Shaping a nanobody for a DUF6894 protein

The target, a DUF6894 domain-containing protein from Methylobacteriaceae: MPRYFFDTHDGEFHRDDEGSEQADFEAARKEAMIFLPEVARWEIPKDGDHRSFSVFVRDESGAIVYTGTLTYSGLRLTSAG

The starting nanobody: QVQLQESGGGLVQAGGSLRLSCTTSGFINYVDVLSWFRQAPGEEREFVGAILGGGDSTDYADSVKGRFTISRDNAKNTFYLQMNSLKTEDTAVYYCAKSRLRGDVRYEDGYDYWGQGTQVTVSS

Structure prediction before any mutation:
Amino acid sequence: MPRYFFDTHDGEFHRDDEGSEQADFEAARKEAMIFLPEVARWEIPKDGDHRSFSVFVRDESGAIVYTGTLTYSGLRLTSAG
Amino acid sequence: QVQLQESGGGLVQAGGSLRLSCTTSGFINYVDVLSWFRQAPGEEREFVGAILGGGDSTDYADSVKGRFTISRDNAKNTFYLQMNSLKTEDTAVYYCAKSRLRGDVRYEDGYDYWGQGTQVTVSS
Repeated sequence: MPRYFFDTHDGEFHRDDEGSEQADFEAARKEAMIFLPEVARWEIPKDGDHRSFSVFVRDESGAIVYTGTLTYSGLRLTSAG
Repeated sequence: QVQLQESGGGLVQAGGSLRLSCTTSGFINYVDVLSWFRQAPGEEREFVGAILGGGDSTDYADSVKGRFTISRDNAKNTFYLQMNSLKTEDTAVYYCAKSRLRGDVRYEDGYDYWGQGTQVTVSS
């Protein structure tokens, strides 16, 4: 099975040196799509109203073949009265 | 194939402290979750706690919250369970586990890699 690497950015860059075997590109894409909401679920409640999480899927050649970004922006709205 | 190995188990008196280590043959990556489970004789394996491979985010079972702390050292490919204020009911075989973060970290079937276990015995 081909190996894909899931580099991430949450304000800092994190290289995935291990990678994981995935059946094909669509499997790697879905893994990235699963990861982003999961990390957001853990991290968003801990700090602030503005968080951004990115994943960069690399193939064995080192090429980035998919990227996804999940951004949370919250704002307290005061009622006018 | 990633392999995990626990160490640091042993006999300790109630109220004491013990630190377990789990060394992985692969890397600890930002996209990983690292956990500890335990199993007492005649019981099902139960969740103790988890830490994300990146950052400080942790989750603990209610029975150990405030007494146990999970930490990691990615440069050493090792994560730890610091157990304080130990009770006799903490007696169990402790297992470390690792997976990509992709679901309920408390569910043991979600983990790809497991250690062989280390015995912790808390005497009164």

The target site combines a helical face, bearing Phe35, Val39 and Trp42, with strand residues and loops that include the acidic run Asp16, Asp17 and Glu18. All structures and outcomes here are predictions, with no measured affinities behind them. Numbering is sequential along each chain and follows no antibody scheme.

The first candidate makes F27N in CDR1, where phenylalanine rests against the target's Asp17 and Glu18. Predicted binding improves, and this becomes the running best. Asn27 hydrogen-bonds to Asp17 and the binder's Arg100 settles against target Gly19, though binder Ser57 loses a bond to target Lys46. A small polar group probably suits this acidic loop better than a hydrophobic ring.

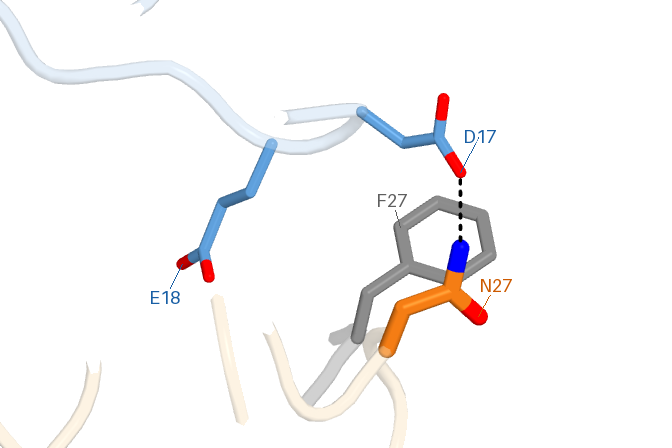
F27N beside target Asp17 and Glu18, with the old side chain gray, the new one orange and target residues blue. The close-ups each come from a single predicted structure, whose polar contacts are dashed; the text counts only contacts that most of the models share.

In CDR2, S57E replaces a serine that touches target Trp42 and hydrogen-bonds to Glu43. The candidate ranks far worse, and no reliable pose emerges. Repulsion from Glu43 and the extra length are both plausible causes.

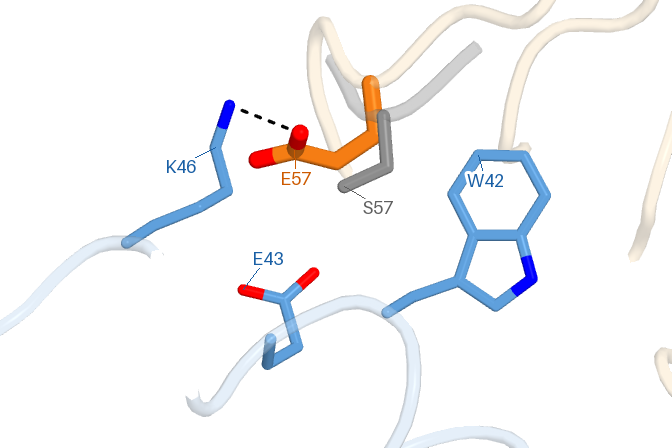
S57E with target Trp42, Glu43 and Lys46.

D59W changes another CDR2 residue lying against target Trp42. Predicted affinity falls sharply. The binder's placement is uncertain, but there may be too little room for a second indole ring.

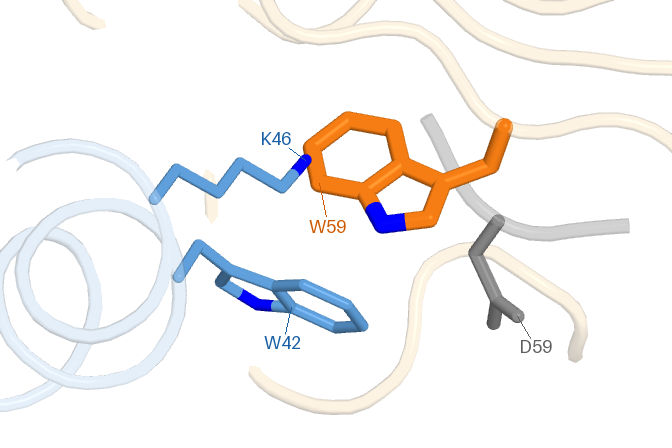
D59W near target Trp42 and Lys46.

R102H alters a CDR3 arginine that forms a salt bridge with target Glu31. The result is inferior by the score. Histidine still touches Glu31 and hydrogen-bonds to it, while binder Asn27 loses its bond to target Asp17. A mostly neutral ring is probably a poor substitute for a full positive charge.

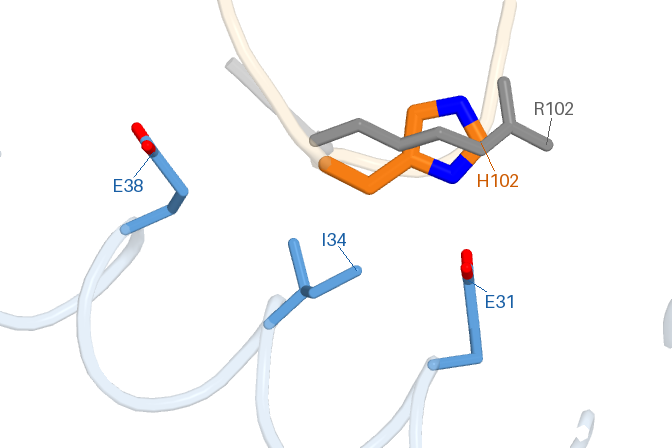
R102H with target Glu31, Ile34 and Glu38.

Y30H swaps a CDR1 tyrosine that contacts target Thr8, Asp10, His14, Phe35 and Val39, with a hydrogen bond to Asp10. Predicted binding is reduced, and the pose becomes uncertain. The shorter histidine likely cannot span both the polar and hydrophobic neighbors.

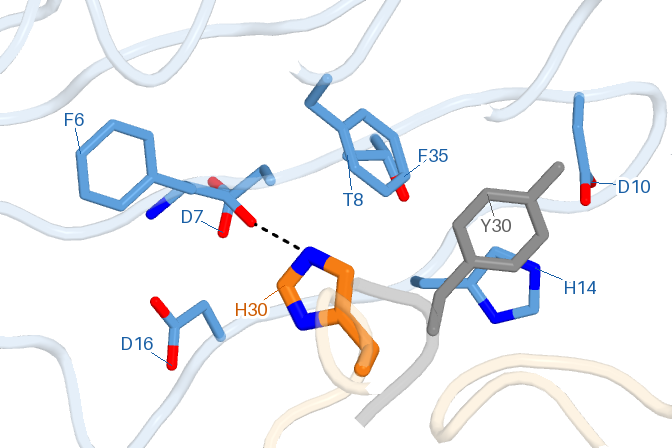
Y30H among target residues including Thr8, Asp10, His14 and Phe35.

G54S adds a side chain where CDR2 only grazes target Glu43. The modelled interface improves, and the change is kept. Ser54 hydrogen-bonds to Glu43, suggesting that a hydroxyl supplies a partner for the carboxylate at little cost in space.

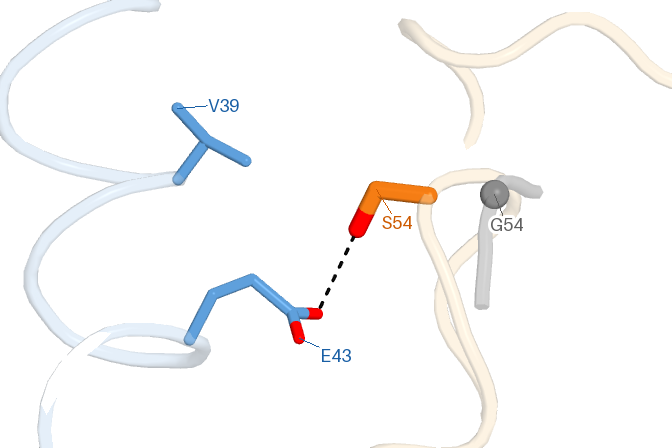
G54S beside target Val39 and Glu43.

L52E and D59F together replace two CDR2 residues resting on target Trp42. This candidate ranks far below the running best and has no dependable pose. Putting a charge against the indole could hurt, as could bulk at binder position 59, but the effects cannot be separated.

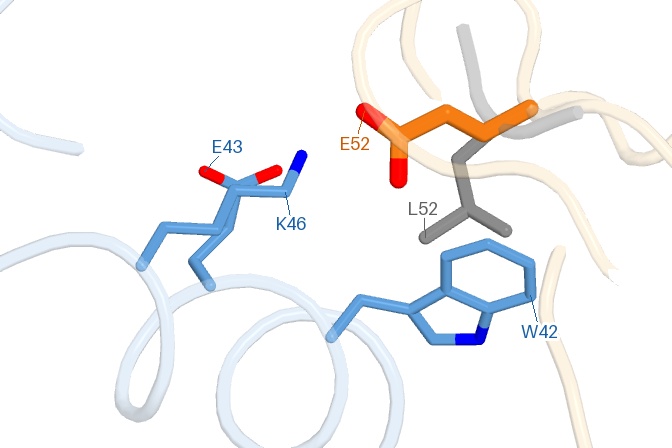
L52E with target Trp42, Glu43 and Lys46.

Another pair is S57L with L101R. The serine meets target Trp42 and Glu43, while the CDR3 leucine lies against target Phe35, Glu38, Val39 and Trp42. Predicted affinity drops steeply, with no trustworthy placement. Leucine cannot make serine's side-chain hydrogen bond, and arginine brings charge to a largely hydrophobic patch, so either may be responsible.

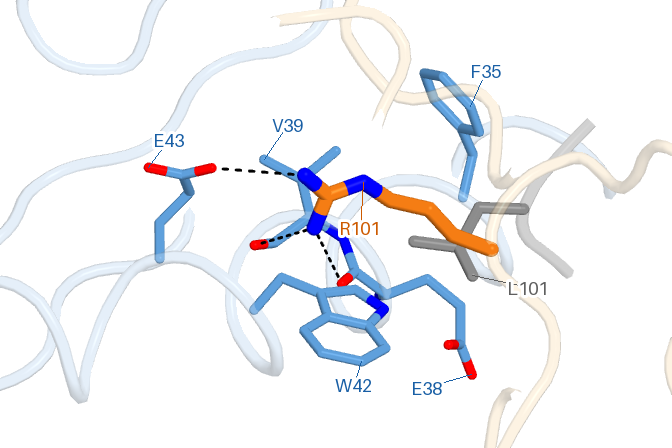
L101R among target Phe35, Glu38, Val39, Trp42 and Glu43.

D59K reverses the charge of the binder aspartate beside target Trp42. The modelled interface deteriorates badly. Lysine still touches Trp42 but sits near the target's positive Arg41, and binder Asn27 and Ser54 lose their hydrogen bonds, although Asn29 gains one. Repulsion may contribute, and taken with D59W, this suggests a preference for a short acidic residue.

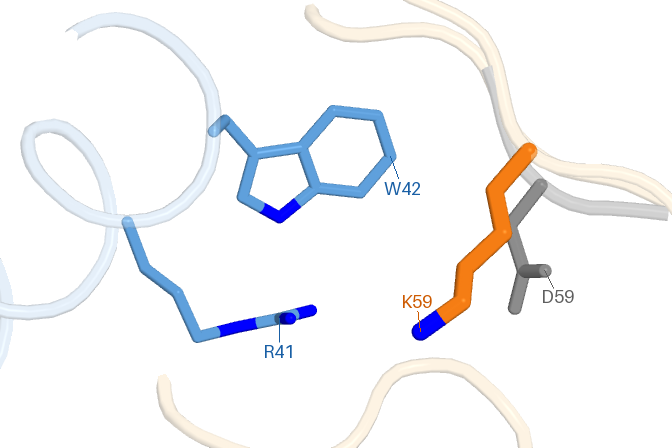
D59K beside target Arg41 and Trp42.

K98N replaces the CDR3 lysine that makes a salt bridge to target Glu18. Predicted binding is greatly reduced, and the complex cannot be modelled with confidence. Short, neutral asparagine presumably cannot make up for that charge pair.

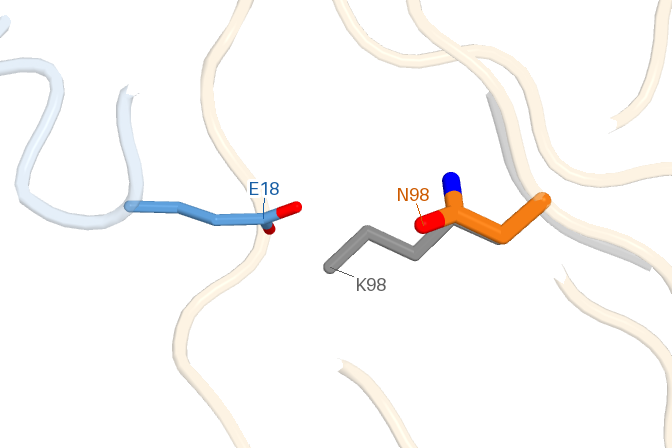
K98N near target Glu18, with the variant laid onto the earlier design's pose.

Next door, S99G removes a side chain with no consistent target contact. The candidate is superior by the score and becomes the running best. Glycine has no steady contact either, but binder Arg102 now rests against target Glu31. Added backbone freedom may help CDR3 settle, though the contacts alone do not establish why.

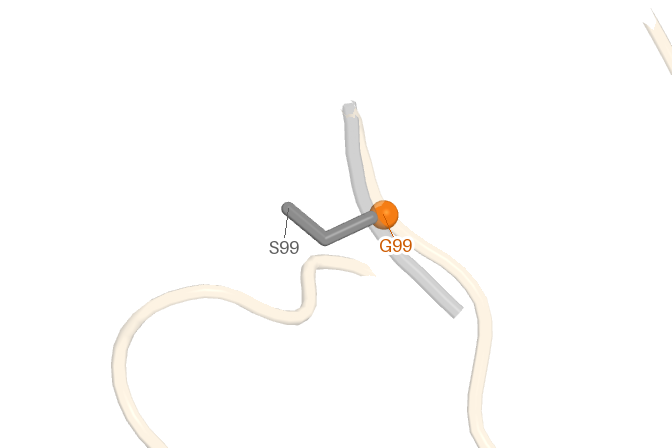
S99G, with no target residue close enough to be drawn.

D32R puts arginine in place of a CDR1 aspartate that sits near a like charge, target Glu18. Predicted affinity falls a long way, and no convincing pose is found. The charges look complementary, so arginine's length may be the problem.

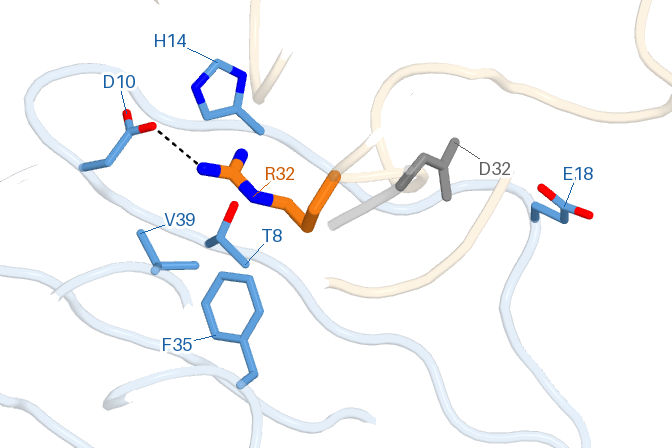
D32R with target residues including Asp10, His14, Glu18 and Phe35.

D32H changes the same aspartate near target Glu18, this time alongside G103N, at a CDR3 glycine that just brushes target Glu38. Predicted affinity rises, and both changes carry forward. His32 touches Glu18 and hydrogen-bonds to it, while Asn103 remains marginal. Binder Asn29 also gains a bond to target Asp17, and binder Arg100 reaches target Ser20. Trading repulsion for a compact hydrogen-bonding group is a plausible explanation, but neither change is tested alone.

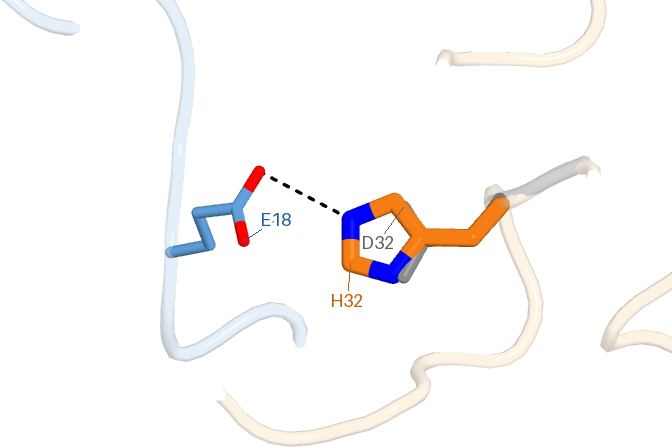
D32H beside target Glu18.

S57D revisits the binder serine on target Trp42, which now hydrogen-bonds to both target Glu43 and Lys46. The candidate ranks far worse. Aspartate keeps the Trp42 contact and forms a salt bridge with Lys46, but lies close to Glu43, and CDR1 loses its bonds to target Asp17. As with S57E, an acid beside Glu43 seems costly.

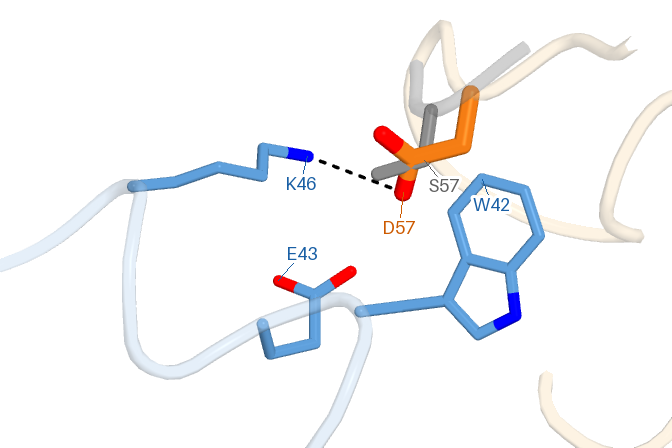
S57D with target Trp42, Glu43 and Lys46.

V31M and V105P replace two binder valines, the first against target Phe35 and the second against target Trp42. Predicted binding is much reduced. Met31 extends to target Phe6 and Thr8, Pro105 still meets Trp42, and binder Thr58 and Arg100 gain contacts, yet contacts with target Asp17 and Glu18 are lost. The gains may come at the acidic loop's expense, although neither change can be singled out.

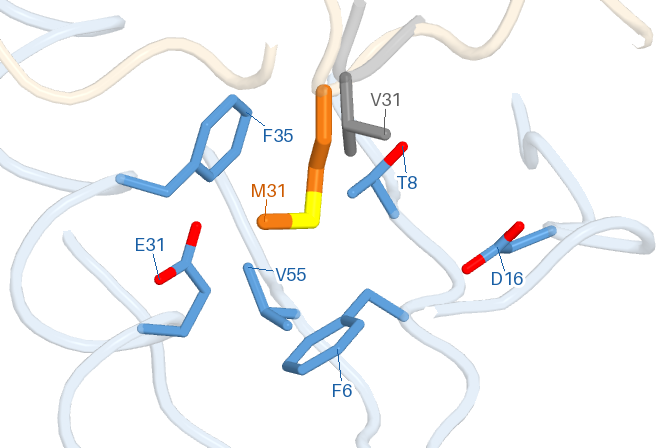
V31M among target residues including Phe6, Thr8 and Phe35.

V31I alone adds one carbon to the binder valine on target Phe35. The modelled interface deteriorates. Isoleucine keeps that contact, but binder Arg100 gives up target Asp16 and Gly19 for a salt bridge with target Glu31. The extra bulk may steer the arginine away from the loop.

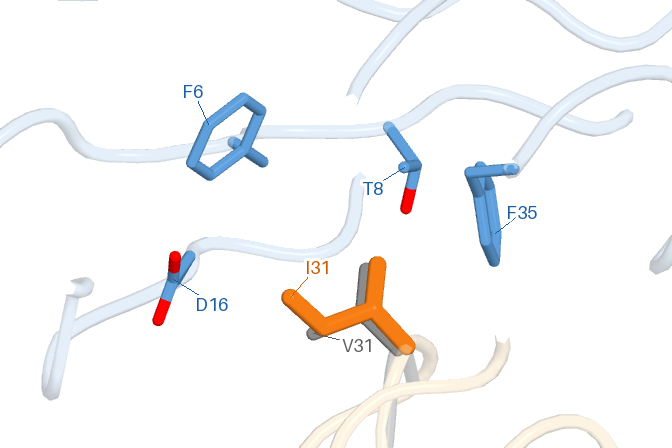
V31I with target Phe6, Thr8, Asp16 and Phe35.

S57W puts a large ring where the binder serine touches target Trp42 and bonds to Glu43 and Lys46. By the score, it is far inferior. The tryptophan meets Trp42 without those hydrogen bonds, and the pose shifts: binder Asp56 comes near target Glu43 and Lys46, while CDR1 loses its bonds to target Asp17. The position appears too tight for such a ring.

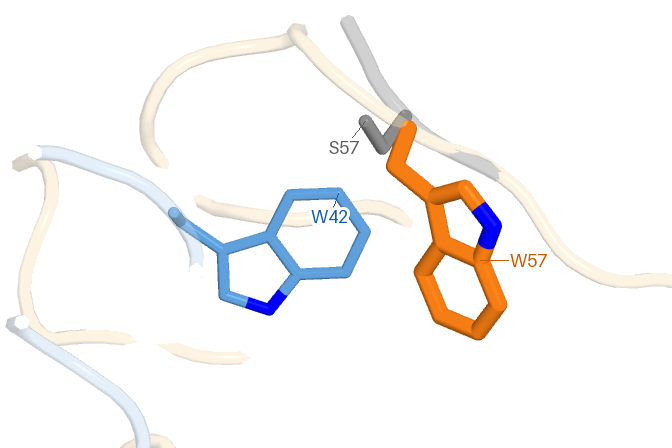
S57W beside target Trp42, with the old binder laid onto the new pose.

N29W replaces a CDR1 asparagine that hydrogen-bonds to target Asp16 and Asp17. Predicted affinity falls heavily, leaving the pose unresolved. A bulky indole probably cannot reproduce the small amide's bonds to this loop.

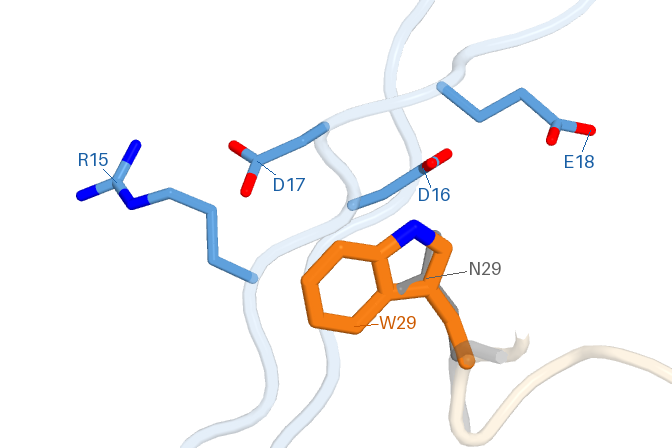
N29W near target Arg15, Asp16, Asp17 and Glu18.

The best design overall carries F27N, D32H, G54S, S99G and G103N. It ranks far better than the start, and its interface is confidently predicted.

Its sequence: QVQLQESGGGLVQAGGSLRLSCTTSGNINYVHVLSWFRQAPGEEREFVGAILGSGDSTDYADSVKGRFTISRDNAKNTFYLQMNSLKTEDTAVYYCAKGRLRNDVRYEDGYDYWGQGTQVTVSS

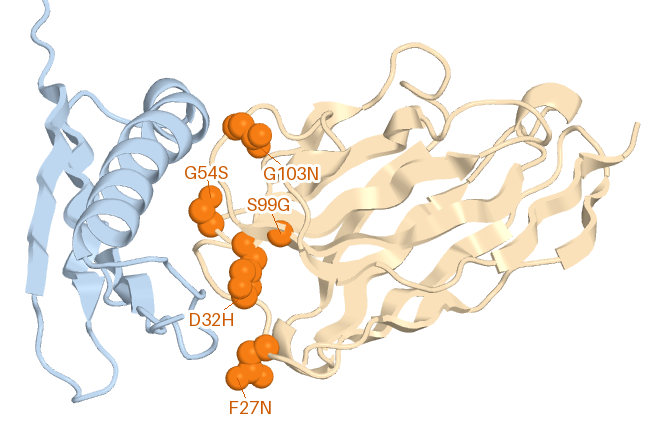
The whole final complex, with the target pale blue, the binder pale orange and side chains that differ from the start as orange spheres.

Along the target's acidic Asp16 to Glu18 loop, the predictions favor compact hydrogen-bonding side chains, as in binder Asn27, Asn29 and His32, backed by positive charges at Lys98 and Arg100. Binder Arg102 supplies another salt bridge, to target Glu31, and glycine is preferred to serine at binder position 99.

On the helical face, binder Tyr30, Val31 and Leu101 cover target Phe35, while binder Leu52, Leu101 and Val105 give target Trp42 hydrophobic neighbors. At that patch's edge, the predictions favor serines at binder positions 54 and 57, bonding to target Glu43, and aspartate at 59. They disfavor added bulk at binder positions 29, 31, 57 and 59, an acid at 57, arginine at 32, histidine at 30, and loss of charge at 98 or 102. New contacts elsewhere tend not to pay in these models when they loosen the hold on the acidic loop.